Scientist: The target is a 2Fe-2S ferredoxin from Alphaproteobacteria, a small iron-sulfur electron carrier, and the binder is a nanobody.

Target sequence: MAKITFVNRDGSETVVDARDGLSVMEVAIDNDVDIEAACEGSLACATCHMVVDSDWYDKLDPPSDEEEDMLDLAFGLTRTSRLTCQIRVSGAIDGLRVKLPDE

Starting nanobody: EVQLVESGGGLVQPGRSLTLSCAASGFTFELGSMTWYRQAPGKQRELVAFIFRRRINYADSVKGRFTISRDNAKNSIYLQMNSLRPEDTALYYCAAFVRTPEDPRRAKEYWGQGTQVTVSS

This is the structural model for those sequences.
Amino acid sequence: MAKITFVNRDGSETVVDARDGLSVMEVAIDNDVDIEAACEGSLACATCHMVVDSDWYDKLDPPSDEEEDMLDLAFGLTRTSRLTCQIRVSGAIDGLRVKLPDE
Amino acid sequence: EVQLVESGGGLVQPGRSLTLSCAASGFTFELGSMTWYRQAPGKQRELVAFIFRRRINYADSVKGRFTISRDNAKNSIYLQMNSLRPEDTALYYCAAFVRTPEDPRRAKEYWGQGTQVTVSS
């Protein structure tokens, strides 16, 4: 279990108690967070991109080379950007905050 | 305008081979990721093969049988499908995730209309 905060584009927050084993992308979709997720987590696109809070970025497992390559195509890329399909829910991420990129 | 046009589908017997092509236009071809997907009736779409830069990936169900390749001079990707099985029957279509001159900051997903592959006795 992990509590995840999604910061929506209008600044409102969607706070979810997420079950282990899901990806952060899947949690977002299940809770109507506005992400496109065009490739459904297959790492064939960058539309599950979110900006990770700077307090959390270094606590996550680092992105794979494949994720880093695809992040080059993300809109609104930042230093703490991740593809959320690549982040698995566990107790290690309890308190994670991520923000939707601007449109 | 981005266009993706698949070809090469058809009816084939099990154990035979088929080559699909996807011709792309409207973007700088080598800057996009290119993907083959398939969807069988009543099933969810699944990724079959992917190519971006030096990285290639396949669905487990097709590893060792299918090969994706890219020809930047022809703005095309190919899917060589060997040892075809009835469960490979599906609509196969290509997709691109890419920035274009019309919107050079935002990459978008573009889809072809697909080519049917039917593997049957």

What is the site like?

Colleague: It combines an acidic helical stretch, with D65, E66, D69 and D72 around the hydrophobic M70 and L73, and loops that include A38 to T47, A74 and F75. Numbering is sequential along each chain and follows no antibody scheme. The structures and binding effects we discuss are plausible, but all are computed rather than measured. Each variant is compared with the template, the best design so far.

Scientist: What does F to H at position 52, in the nanobody's CDR2, do?

Colleague: Predicted binding is reduced. F52 rests against the target's D69, M70 and L73, while the histidine variant has no reliable pose. A smaller, more polar ring probably suits that largely hydrophobic patch less well.

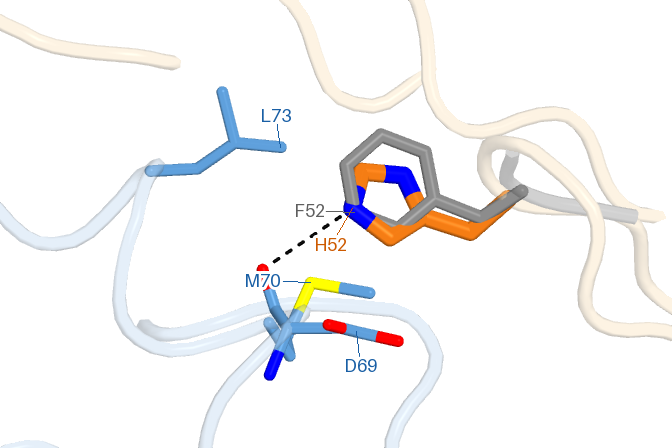
F to H at position 52, with the old side chain gray, the new one orange, and target residues D69, M70 and L73 blue. Only one of the repeated predictions is pictured each time, with dashes for its possible hydrogen bonds; the description keeps to bonds found in a majority of the models.

Scientist: And R to V at position 106, in CDR3?

Colleague: That variant is a poorer predicted binder. R106 touches the target's F75 and E103, whereas valine reaches only F75. A long, positive side chain may fit this acidic edge better.

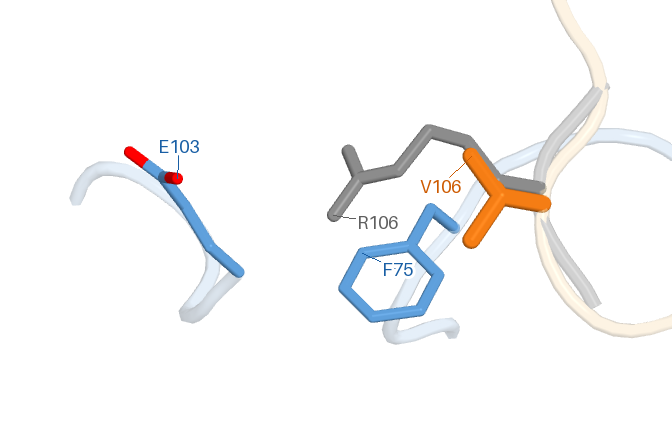
R to V at position 106, beside target residues F75 and E103.

Scientist: What about N to R at position 57, in CDR2?

Colleague: Computed binding goes up. N57 has no consistent contact, but arginine hydrogen-bonds to the target backbone at S42 and L43 and lies against L43. Its length apparently brings hydrogen-bond donors within reach of that loop. This variant becomes the template.

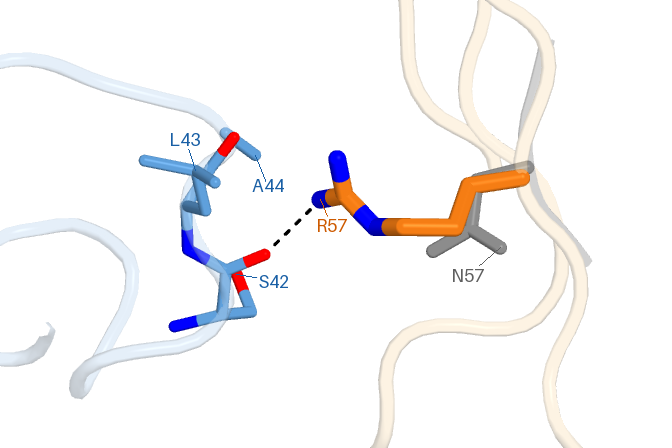
N to R at position 57, with target residues S42, L43 and A44.

Scientist: How does R to Y at position 99, in CDR3, fare?

Colleague: It is predicted to bind far worse. R99 hydrogen-bonds to the target backbone at D72 and A74 and leans on L73, and the variant cannot be placed with confidence. A rigid phenol likely cannot reproduce arginine's spread of donors.

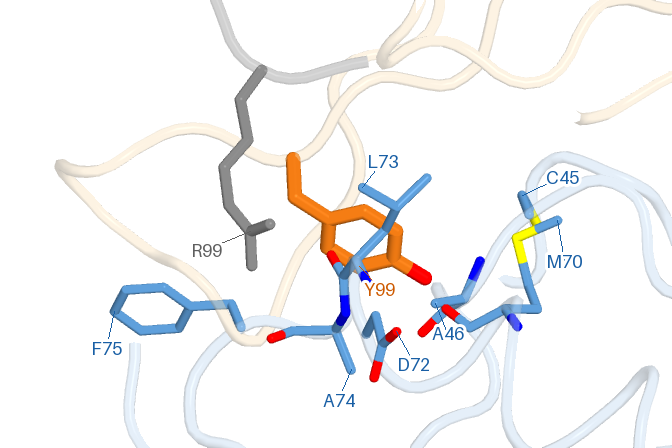
R to Y at position 99, overlaid on the template's pose, with target residues including D72, L73 and A74.

Scientist: Suppose the change is R to N at position 106?

Colleague: Computed binding goes down. Arginine and asparagine each touch the target's F75 here, so the contacts do not explain it. As with valine, lost length or charge may matter.

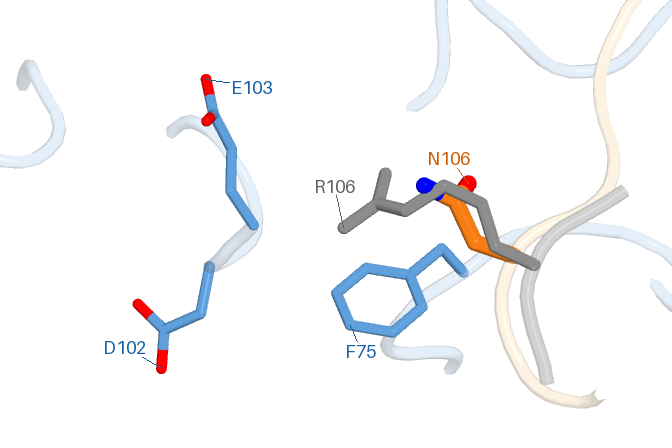
R to N at position 106, near target residues F75, D102 and E103.

Scientist: What happens with F to A at position 97, in CDR3?

Colleague: Predicted binding is greatly reduced. F97 spans the target's loop residues C45, A46 and T47 and helical residues M70 and L73. Alanine yields no dependable pose, presumably because a methyl group leaves that space mostly empty.

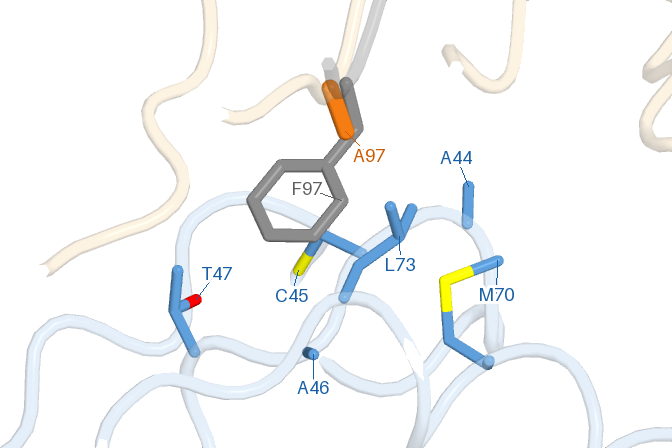
F to A at position 97, with target residues A44 to T47, M70 and L73.

Scientist: Take R to Y at position 53 together with R to K at position 55, both in CDR2.

Colleague: This is expected to be a much weaker binder. In the template, R53 forms salt bridges with the target's D69 and D72, while R55 pairs with D69 and lies along D65 and E66. The variant's placement is uncertain. Losing charge at position 53 is a plausible cause, but the changes are not separated.

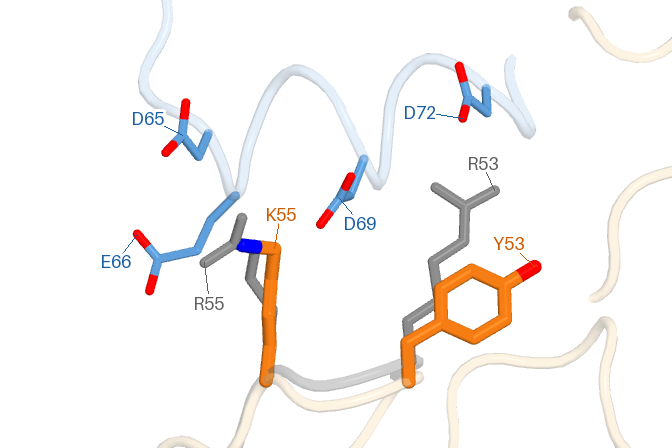
R to Y at position 53 and R to K at position 55, overlaid on the template's pose, with target residues D65, E66, D69 and D72.

Scientist: And R to K at position 53 with F to Y at position 97?

Colleague: The pair is predicted to bind worse. Lysine keeps the salt bridges, though its packing shifts from the target's D72 to D69. Tyrosine keeps phenylalanine's contacts and adds a hydrogen bond to the target's A46 backbone. Burying a hydroxyl may cost more than that bond repays, but either change could be responsible.

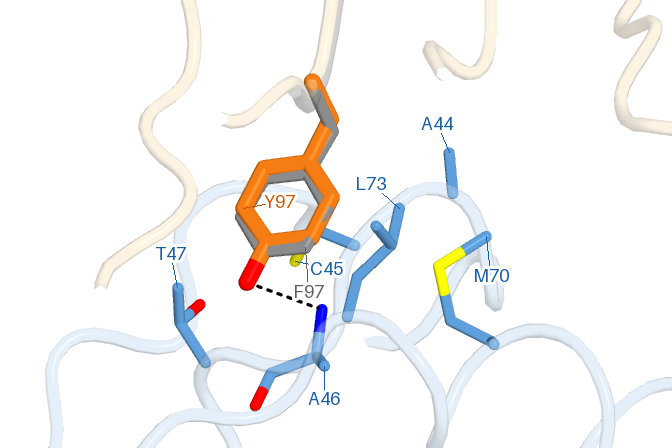
F to Y at position 97, with target residues A44 to T47, M70 and L73.

Scientist: What about F to L at position 52 with R to S at position 57?

Colleague: Computed binding goes down sharply. Leucine still meets the target's D69 and M70 but misses L73, and serine gives up the hold on S42 and L43. Elsewhere, binder R53 stops packing against D72, and R99 loses its bond to A74. Shorter side chains seem to loosen the fit at both helix and loop.

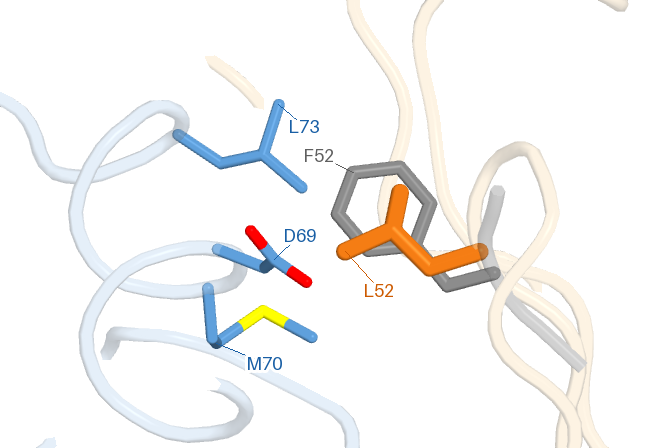
F to L at position 52, beside target residues D69, M70 and L73.

Scientist: How about R to K at position 53 with F to G at position 97?

Colleague: That is a far poorer predicted binder, with no trustworthy pose. Lysine retains the charge facing the target's D69 and D72, but glycine removes the ring between loop and helix. The alanine variant suggests that losing the ring could be enough.

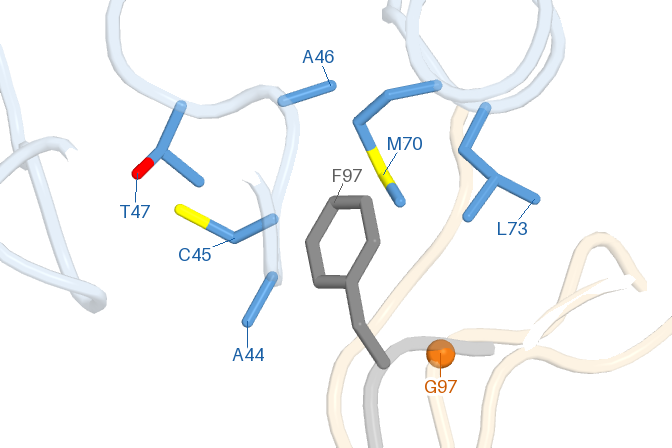
F to G at position 97, with target residues A44 to T47, M70 and L73.

Scientist: What does M to S at position 34, in CDR1, do?

Colleague: Predicted binding is improved. Neither residue contacts the target steadily, and binder R99 even loses its bond to the target's A74, so the contacts offer no explanation. An indirect effect on loop shape is possible. S34 joins R57 in the template.

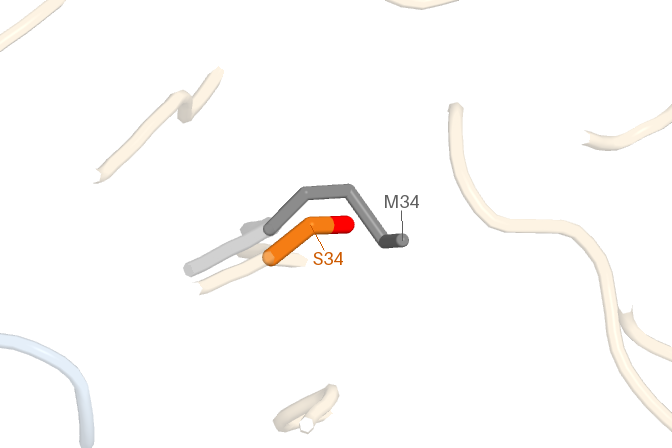
M to S at position 34, with no target residue near enough to show.

Scientist: And G to F at position 32, also in CDR1?

Colleague: It is expected to be a much weaker binder. G32 only grazes the target's L73, and with phenylalanine no clear pose emerges. There is probably no room for a ring.

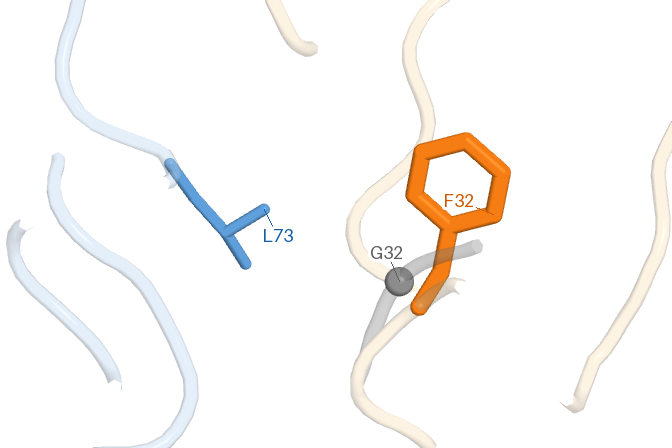
G to F at position 32, beside target residue L73.

Scientist: Consider R to A at position 53 with R to V at position 55.

Colleague: Predicted binding is greatly reduced. These small, neutral side chains cannot replace the arginines' salt bridges to the target's D69 and D72, and the variant has no reliable placement. The acidic helix appears to favor positive or polar partners.

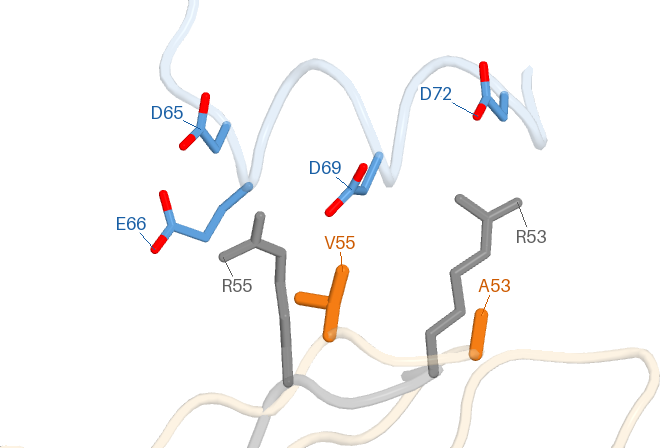
R to A at position 53 and R to V at position 55, with target residues D65, E66, D69 and D72.

Scientist: What of R to Y at position 55 with F to M at position 97?

Colleague: This variant is predicted to bind far worse. Tyrosine trades the salt bridge to the target's D69 for hydrogen bonds to D69 and the D65 backbone. Methionine keeps most of F97's contacts but loses the target's M70. Binder R99 regains its bond to A74 and binder A107 meets L73, apparently without compensating. Neither change can be singled out.

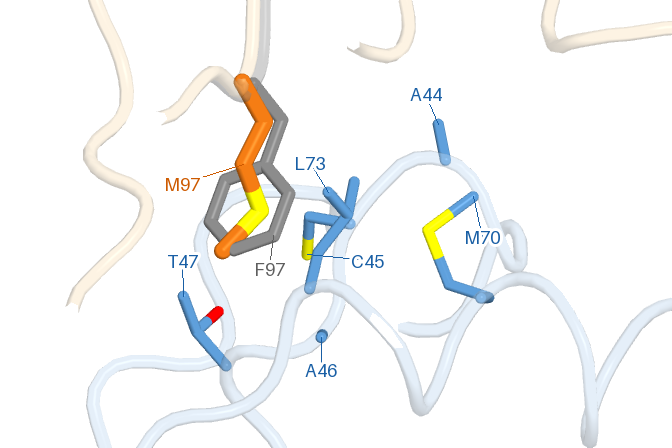
F to M at position 97, with target residues A44 to T47, M70 and L73.

Scientist: And R to Y at position 57, again with F to M at position 97?

Colleague: Computed binding goes down steeply, and the pose is uncertain. The changes remove the arginine that holds the target's S42 and L43 and the ring that reaches M70. Methionine is common to this variant and the previous one, which casts suspicion on it without isolating it.

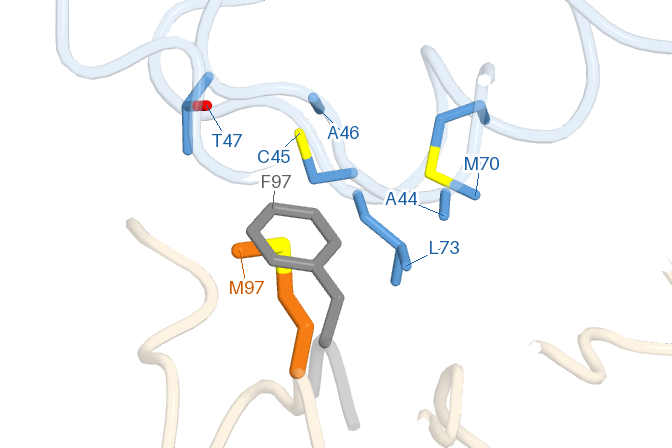
F to M at position 97, near target residues A44 to T47, M70 and L73.

Scientist: How does R to H at position 55 fare with K to R at position 108, in CDR3?

Colleague: It is a better predicted binder. Histidine stays against the target's D65, E66 and D69, with a hydrogen bond to D69 replacing the salt bridge. Its binder neighbors gain contacts: R53 packs against D69, R54 forms a salt bridge with D65, and R57 touches E66. The compact ring may give them room. Position 108 has no steady contact either way, but could still contribute. Both changes enter the template.

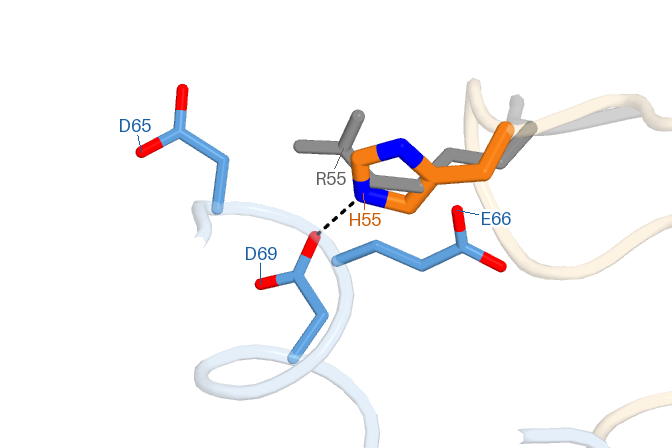
R to H at position 55, with target residues D65, E66 and D69.

Scientist: What about H to I at position 55 with E to Y at position 109, in CDR3?

Colleague: Predicted binding is reduced. Isoleucine cannot hydrogen-bond to the target's D69 and no longer touches D65. Binder R54, R57 and R99 lose their links to D65, E66 and A74, respectively. Tyrosine keeps the contact with the target's A38 and adds C45. The thinner polar network may be the cause, though the changes come together.

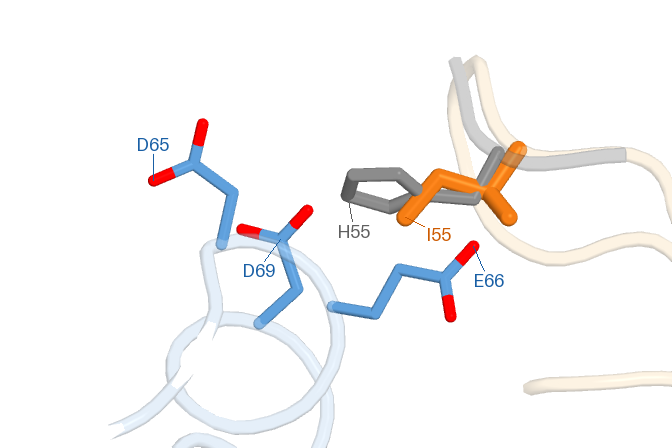
H to I at position 55, with target residues D65, E66 and D69.

Scientist: And G to A at position 32?

Colleague: That is a far poorer predicted binder. Alanine, like glycine, just brushes the target's L73. Although binder R105 gains contact with E103, R99 loses its backbone bonds to D72 and A74, and R106 leaves F75. Even a methyl here seems to displace CDR3.

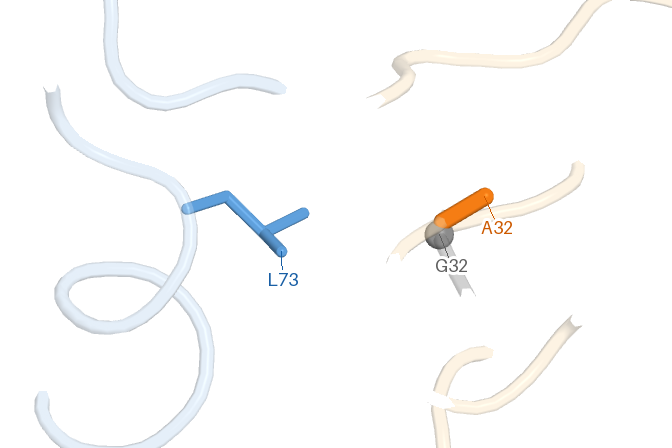
G to A at position 32, beside target residue L73.

Scientist: What does F to Y at position 50, in CDR2, do?

Colleague: It is predicted to bind much worse. F50 sits against the target's A44 and M70. Tyrosine keeps A44 and hydrogen-bonds to E66 and the L43 backbone, but loses M70, while binder R105 picks up F75. The hydroxyl may pull the ring out of a more valuable hydrophobic fit.

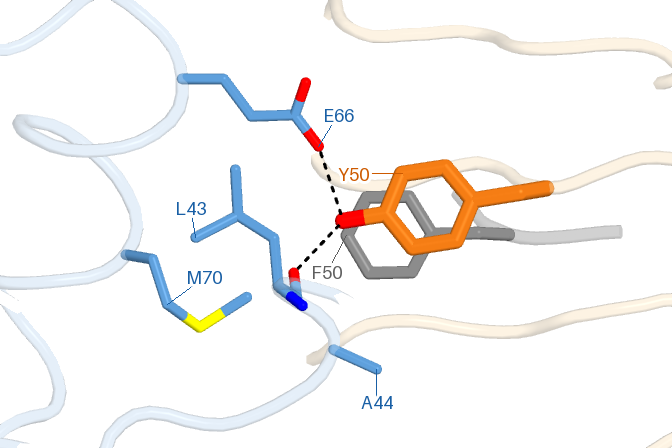
F to Y at position 50, with target residues L43, A44, E66 and M70.

Scientist: Which design ranks best overall?

Colleague: The template carrying S34, H55, R57 and R108. It is expected to be a far stronger binder than the start, and its interface is modelled with confidence.

Its sequence: EVQLVESGGGLVQPGRSLTLSCAASGFTFELGSSTWYRQAPGKQRELVAFIFRRHIRYADSVKGRFTISRDNAKNSIYLQMNSLRPEDTALYYCAAFVRTPEDPRRAREYWGQGTQVTVSS

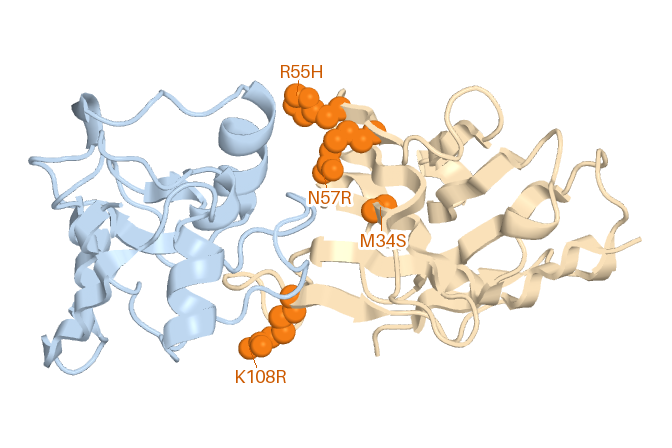
The whole final complex, with the target pale blue, the binder pale orange, and side chains that differ from the start as orange spheres.

Scientist: So what does this target want from a binder?

Colleague: The predictions favor phenylalanines at binder positions 50, 52 and 97, covering the target's M70, L73 and adjoining loop. Around them, they favor arginines: R53 for the helix's acids, R57 and R99 for backbone hydrogen bonds, and R106 beside F75. At position 55 they favor compact, polar histidine, at least alongside R108, and at position 34 serine, for unclear reasons.

They also favor keeping glycine at position 32, and avoiding changes that shrink the phenylalanines, add hydroxyls to them or strip the charge from those arginines. An extra hydrogen bond need not improve predicted binding, especially when it costs hydrophobic packing.